Mutating a nanobody against a bacterial acyl carrier protein

The surface this nanobody covered on bacterial acyl carrier protein was mostly helical, with a hydrophobic strip bordered by acidic side chains and an acidic loop alongside. Every structure and every change in binding here came from computer prediction, with nothing measured.

Target sequence: MDTRFEQILKSVAELPDEFEILAEQDLREDLDIDSLRLIDVVLGIEEEFNVELGEDALAKAKTAGQLWAEIAAVAAV

Starting nanobody: QVQLQESGGGLVQPGGSLRLSCAASGRTISNYVLSWFRQAPGKEREFVAVAPPTEGRTFYADSVQGRFTVSRDDAKNTVYLQMNSLKPEDTAVYYCAIIERAGPYTYYHYWGQGTQVTVSS

Backbone model:
Amino acid sequence: MDTRFEQILKSVAELPDEFEILAEQDLREDLDIDSLRLIDVVLGIEEEFNVELGEDALAKAKTAGQLWAEIAAVAAV
Amino acid sequence: QVQLQESGGGLVQPGGSLRLSCAASGRTISNYVLSWFRQAPGKEREFVAVAPPTEGRTFYADSVQGRFTVSRDDAKNTVYLQMNSLKPEDTAVYYCAIIERAGPYTYYHYWGQGTQVTVSS
Repeated sequence: MDTRFEQILKSVAELPDEFEILAEQDLREDLDIDSLRLIDVVLGIEEEFNVELGEDALAKAKTAGQLWAEIAAVAAV
Repeated sequence: QVQLQESGGGLVQPGGSLRLSCAASGRTISNYVLSWFRQAPGKEREFVAVAPPTEGRTFYADSVQGRFTVSRDDAKNTVYLQMNSLKPEDTAVYYCAIIERAGPYTYYHYWGQGTQVTVSS
């Protein structure tokens, strides 16, 4: 996964720099990214990658890997 | 310091409409992201809508998409939530929040007191 995306997740979740973000990790249960923190993640992603995430992407993405896939699909378009 | 006061809640029948207001004082809101959250009894506070500054886009939770519209009036230092086609599951205390950027990907949140919305026949 992109280094900038991993940095956003770690910064929002207040995880240490050495923490390894894995694609299978659940955003809520494994990374402690609740509804409030998820908004912060979205704001950071849209600013960093200059993309607009769809509301469907937020509803569908349960894991870090799934969220990255939504970003990569939008950024490639 | 910033203070937020929500208003416009009340009792409404299913299918009805309400317009919530969130008046800010202590700071101008023109450079801040504003958001609406809600909390139903026995549930976690959940995201409803985001209203970024003019260069950002609004977006909504799936459960309210197409029914709710967020808007802002920076001259009045106020944000609004227009709620249409209300359903009983929309019953909750609605909160507005200001999101302030504190650093790279770091944000502070300032919460209002909440306003009760009850959708019941």

Residues are numbered sequentially along each chain, without an antibody numbering scheme. Mutations are always in the nanobody, and each step was built on, and compared with, the best design so far.

The first step combined F59I, Y105E and Y107L. Phe59, in CDR2, had packed on target Ile39, Glu55 and Leu58. In CDR3, Tyr105 had touched target Ile8, Ser11 and Glu48, and Tyr107 target Asp40 and Leu43. Predicted binding was weaker, and no reliable pose emerged. Losing three aromatic rings may have cost too much packing.

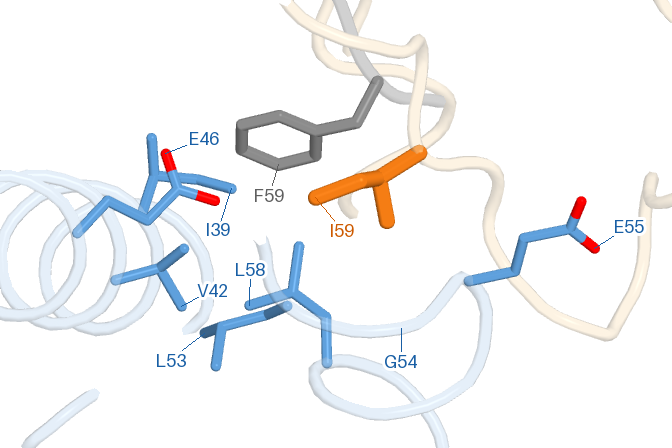
F59I near target Ile39, Glu55 and Leu58, with the old side chain gray, the new one orange and target residues blue. Only one of the repeated predictions is pictured each time, with dashes for its possible hydrogen bonds; the text goes by what most predictions agree on, which may be fewer bonds.

Next came R57W, T106L and H109F. Arg57 (CDR2) had formed salt bridges with target Glu46 and Glu52. In CDR3, Thr106 had grazed target Ser11 and His109 had hydrogen-bonded to target Asp40. The variant underperformed in silico. Its placement was uncertain, but hydrophobic replacements plausibly suited those acids poorly.

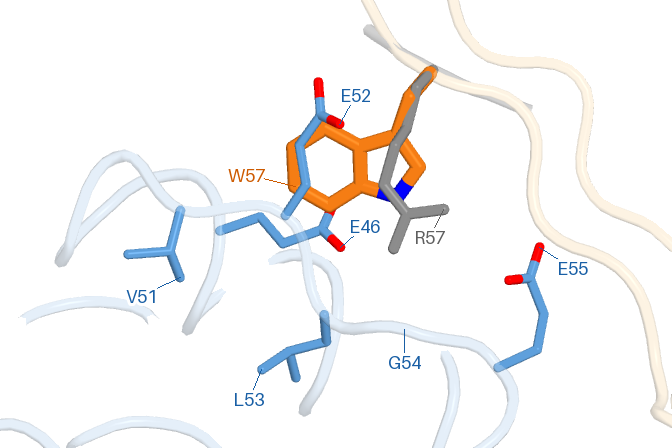
R57W, laid onto the earlier pose, near target Glu46 and Glu52.

F59N and Y107V replaced the rings lying on target Ile39 and Leu43, respectively. The pair was predicted to be harmful and gave no dependable pose. Both smaller side chains probably covered less hydrophobic surface.

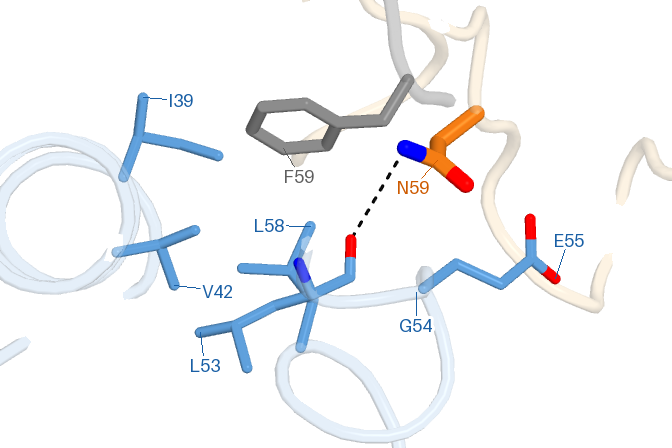
F59N beside target Ile39, Glu55 and Leu58.

R57K and Y107T changed the arginine bridging target Glu46 and Glu52 and the tyrosine on target Leu43. This design was predicted to bind worse, with its position unresolved. Lysine kept the charge, so suspicion fell on the lost ring.

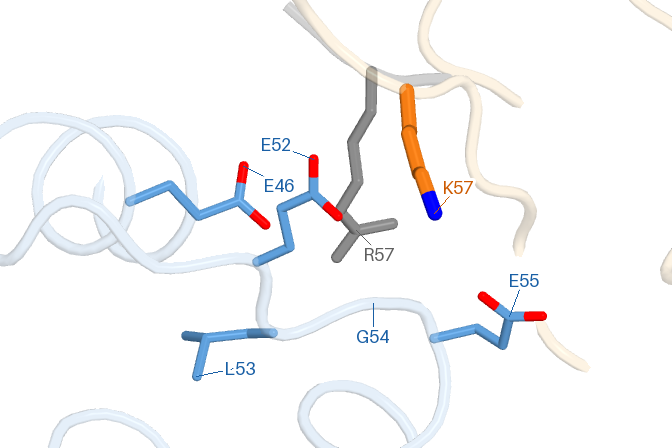
R57K beside target Glu46 and Glu52.

R57N, F59K and Y107F altered that same arginine and tyrosine, plus the ring on target Ile39 and Leu58. Predicted binding was stronger, and this became the best design so far. Asn57 only packed on target Glu52, but Lys59 took over the salt bridge to target Glu46 while lying along Glu55 and Leu58. Phe107 kept its contacts and added target Gly44. Lysine's greasy stem and charged tip likely suited this mixed surface, though no mutation was tested alone.

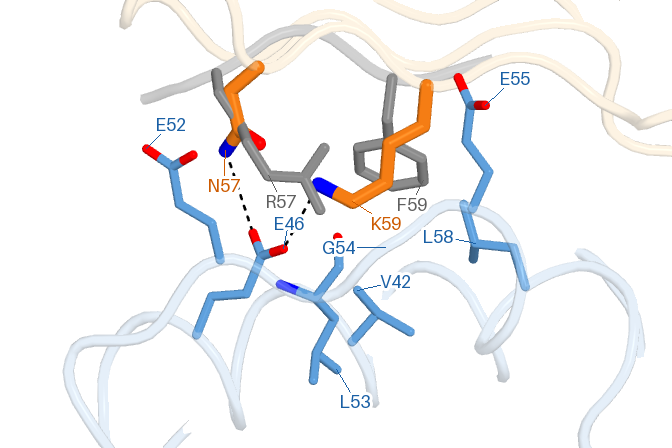
F59K and R57N among target Glu46, Glu52, Glu55 and Leu58.

Y105D and F107L followed. Tyr105 had been resting on target Gln7, Ile8 and Ser11, and Phe107 on target Asp40, Leu43 and Gly44. The pair was predicted to destabilize the complex greatly, and no trustworthy pose remained. Two flat contacts were presumably lost, with an acid added near an acidic surface.

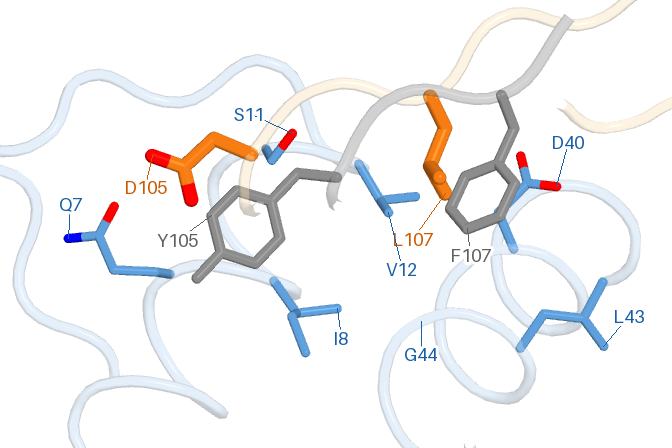
Y105D and F107L near target Ile8, Ser11, Asp40 and Leu43.

P52F (CDR2) and Y108K (CDR3) changed two residues with no steady target contact. The result outperformed in silico and was kept. Phe52 packed on target Val42 and Leu43, while Lys108 made no lasting contact, and nanobody Ile99 shifted from target Leu43 to Leu36 and Ile39. Covering more of the hydrophobic strip with a ring was the likelier explanation.

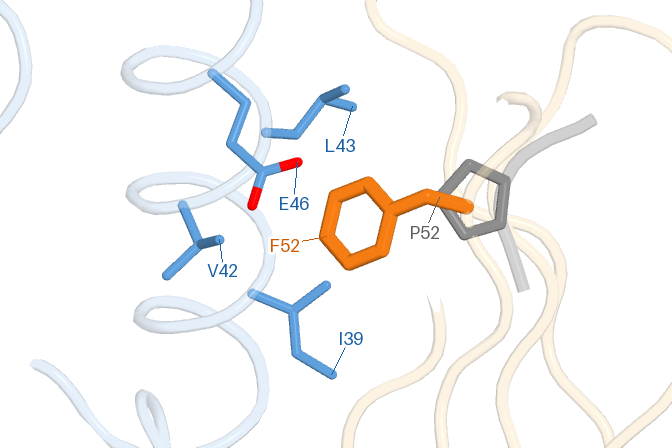
P52F beside target Ile39, Val42, Leu43 and Glu46.

I99F and P104R were both in CDR3, where Ile99 had touched target Leu36 and Ile39 and Pro104 had lacked a steady partner. They were predicted to be helpful and were carried forward. Phe99 extended the packing to target Asp40, Arg104 formed a salt bridge with target Glu48, and Tyr105 regained an earlier hydrogen bond to that acid. Broader packing and charge pairing could both have contributed.

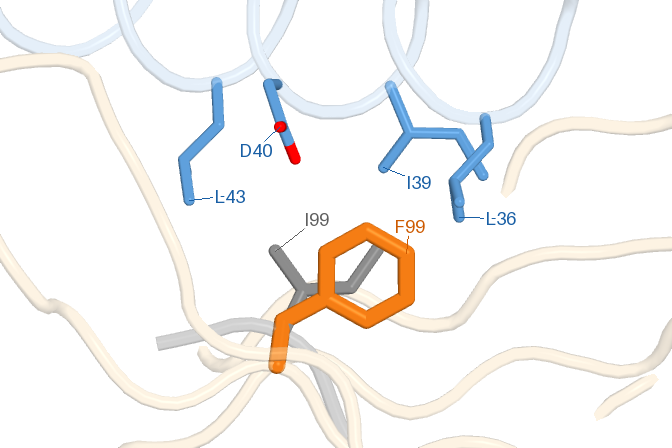
I99F against target Leu36, Ile39, Asp40 and Leu43.

R104V and F107L replaced the arginine paired with target Glu48 and the ring on target Asp40 and Leu43. Predicted binding was much weaker. There was no reliable pose to inspect, but valine cannot form a salt bridge, and leucine may have been a poor substitute for a flat ring.

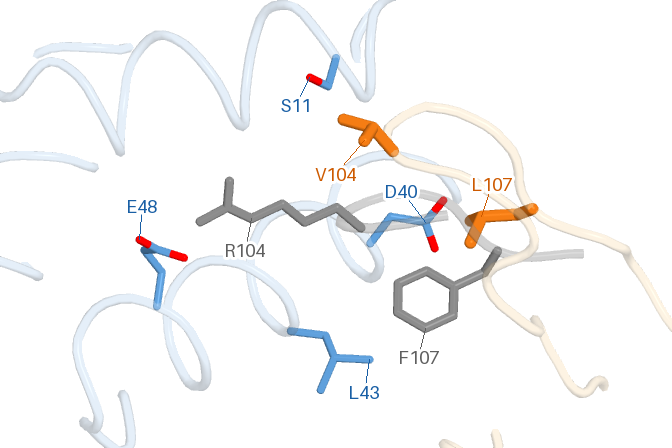
F107L and R104V, laid onto the earlier pose, near target Asp40, Leu43 and Glu48.

K59F and F99I restored two starting residues. Lys59 had bridged to target Glu46, hydrogen-bonded to the target Leu53 backbone and packed on neighbors including Val42, while Phe99 had covered target Leu36, Ile39 and Asp40. The variant was predicted to bind far worse. Phe59 packed on target Glu55, Leu58 and Ala59 without either polar bond, and Ile99 reached only target Ile39, so both sites probably suffered.

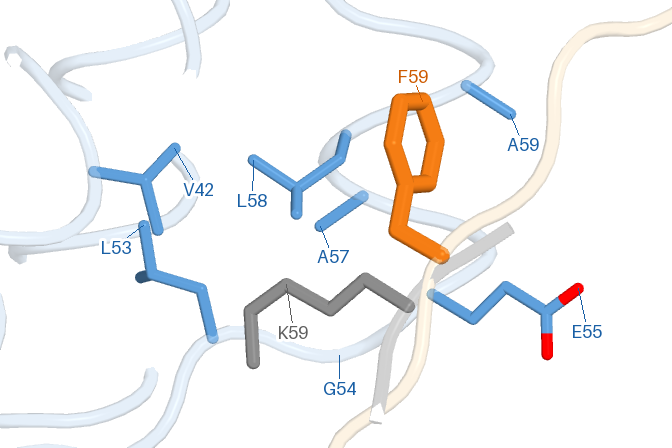
K59F near target Val42, Leu53, Glu55 and Leu58.

In the next step, N57R was paired with K59F. Asn57 had hydrogen-bonded to target Glu46, which was also Lys59's salt-bridge partner. This design underperformed badly in silico. Arg57 picked up the bonds to target Glu46 and the Leu53 backbone, but nanobody Phe52 lost target Val42 and Glu46, and framework Phe47 lost target Leu58. Supplying the charge from position 59 seemed to allow better packing around it.

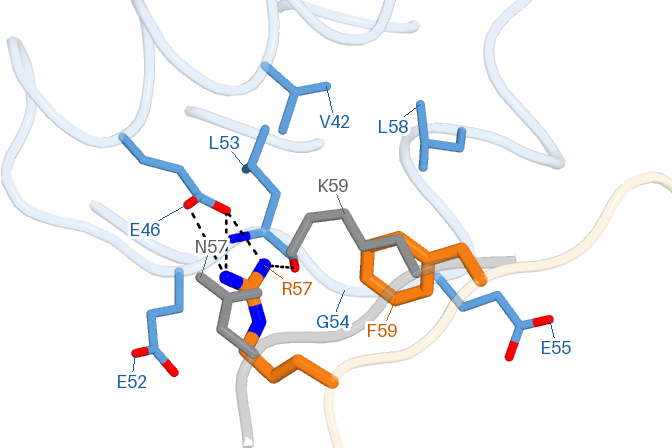
K59F and N57R near target Val42, Glu46, Leu53 and Leu58.

N57Y and T58L changed CDR2 residues that hydrogen-bonded to target Glu46 and Glu55, respectively. They were predicted to be very harmful. Tyr57 retained the Glu46 bond, but Leu58 of the nanobody had no steady contact, and Lys59 lost target Glu55 and Ala57. Removing threonine's hydroxyl, or crowding by tyrosine, may have loosened the hold on this loop.

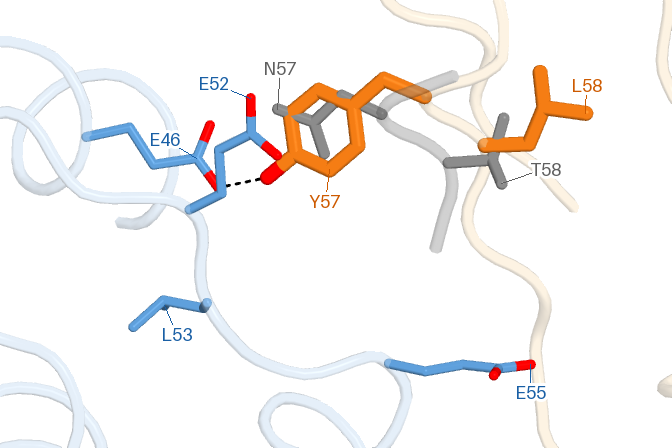
N57Y and T58L beside target Glu46, Glu52 and Glu55.

Y105L and F107Y came next. Tyr105 had packed on target Ile8 and Ser11 and hydrogen-bonded to Glu48, while Phe107 had covered target Asp40 and Leu43. Predicted binding was far weaker. Leu105 touched only target Ile8, and Tyr107 only target Leu43. Leucine lacks tyrosine's reach and hydroxyl, which probably mattered, though the hydroxyl added at 107 may also have fitted poorly.

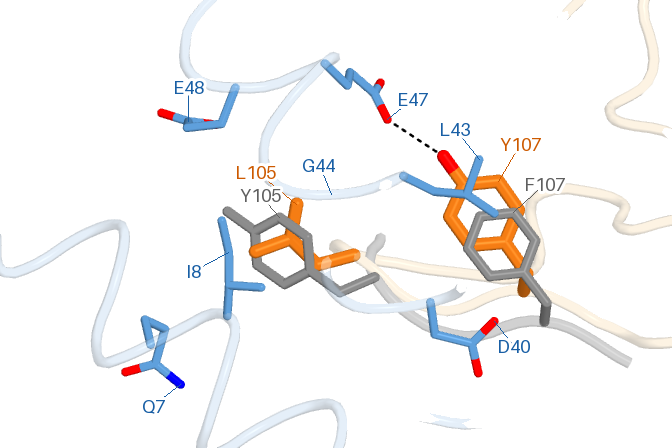
Y105L and F107Y near target Ile8, Asp40, Leu43 and Glu48.

F52Y, G56F and Y105D were tried together. Phe52 had sat against target Ile39, Val42, Leu43 and Glu46, Gly56 (CDR2) had brushed target Glu52, and Tyr105 had bonded to target Glu48. The trio was predicted to destabilize the complex severely. With no dependable pose, a buried hydroxyl, added bulk and acid-acid repulsion all remained possible causes.

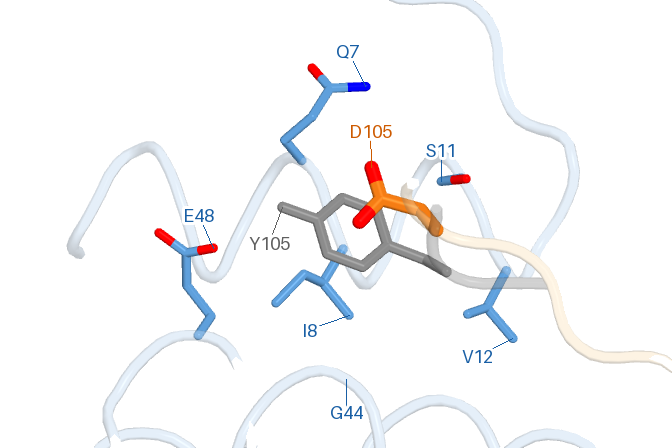
Y105D near target Ile8, Ser11 and Glu48.

F99L and Y105L put leucines in place of the rings on target Leu36 and Ile39 and on target Ile8 and Ser11. The design was predicted to bind much worse and could not be placed reliably. Hydrophobicity alone apparently could not replace the rings' size and shape.

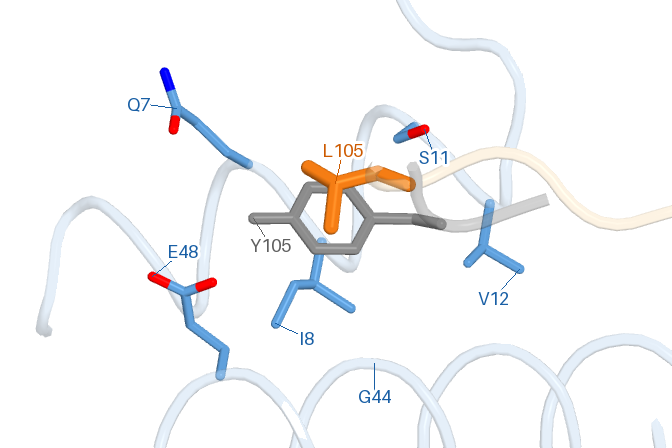
Y105L near target Ile8, Ser11 and Glu48.

N31G (CDR1) and E55P (CDR2) involved nanobody residues with no steady hold on the target. The pair was predicted to stabilize the complex and became the best design so far. Neither new residue made a steady contact, so contacts did not explain the gain. Altered loop shape, or one less acid near an acidic target, might have helped.

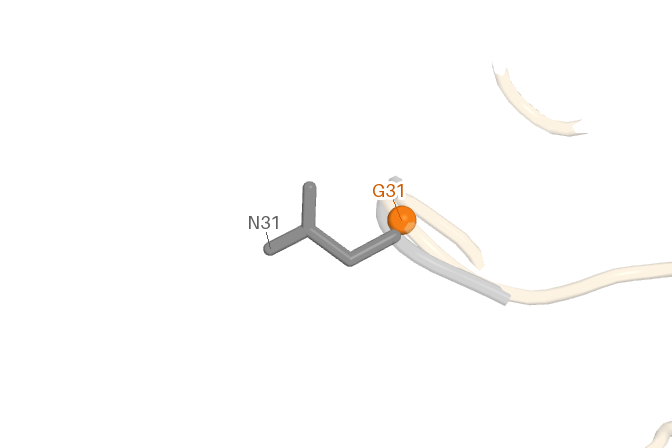
N31G, with no target residue close enough to draw.

G56R and Y105R replaced the glycine skimming target Glu52 and the tyrosine on target Ile8, Ser11 and Glu48. The variant underperformed by a wide margin in silico. Arg56 still only skimmed that acid, and Arg105 kept the packing but lost the Glu48 bond. Nanobody Thr58 and Lys59 also let go of target Glu55. Positive charge seemed of little use without a well-placed partner.

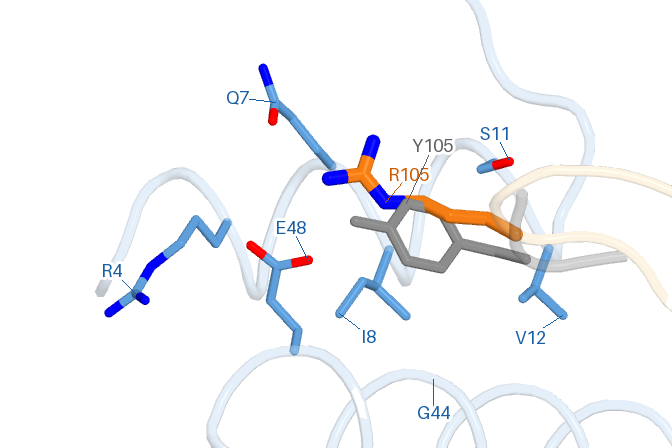
Y105R near target Ile8, Ser11 and Glu48.

The best design overall carried N31G, P52F, E55P, R57N, F59K, I99F, P104R, Y107F and Y108K. It was predicted to bind far better than the start, with a confidently modelled interface.

Final nanobody: QVQLQESGGGLVQPGGSLRLSCAASGRTISGYVLSWFRQAPGKEREFVAVAFPTPGNTKYADSVQGRFTVSRDDAKNTVYLQMNSLKPEDTAVYYCAIFERAGRYTFKHYWGQGTQVTVSS

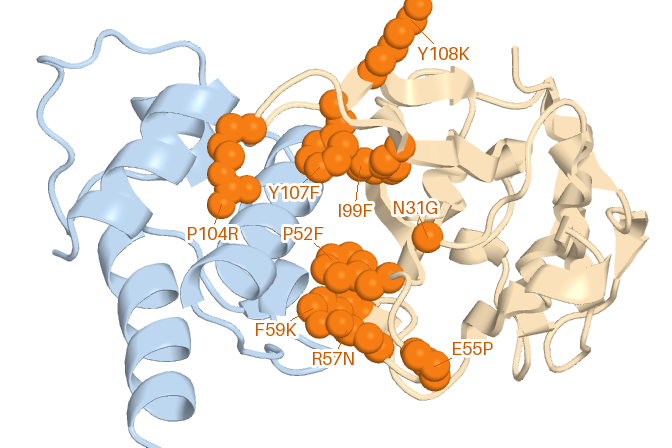
The final complex, with the target pale blue, the nanobody pale orange and the mutated side chains as orange spheres.

The predictions favored aromatic cover for the target's hydrophobic strip of Leu36, Ile39, Val42 and Leu43, supplied by nanobody Phe52, Phe99 and Phe107 alongside framework Phe37, Phe47 and Trp111. Around it they favored a specific partner for each target acid: Lys59 and Asn57 for Glu46, Arg101 for Glu47, Arg104 for Glu48, His109 for Asp40 and Thr58 for Glu55. At nanobody position 105 they favored tyrosine, which could both pack on target Ile8 and hydrogen-bond to Glu48.

Since mutations always came in groups, individual preferences remain inferences. With that caution, the predictions argued against non-aromatic residues at nanobody positions 105 and 107, smaller side chains at 99, bulk at 56, and trading Lys59 or Thr58 for purely hydrophobic residues.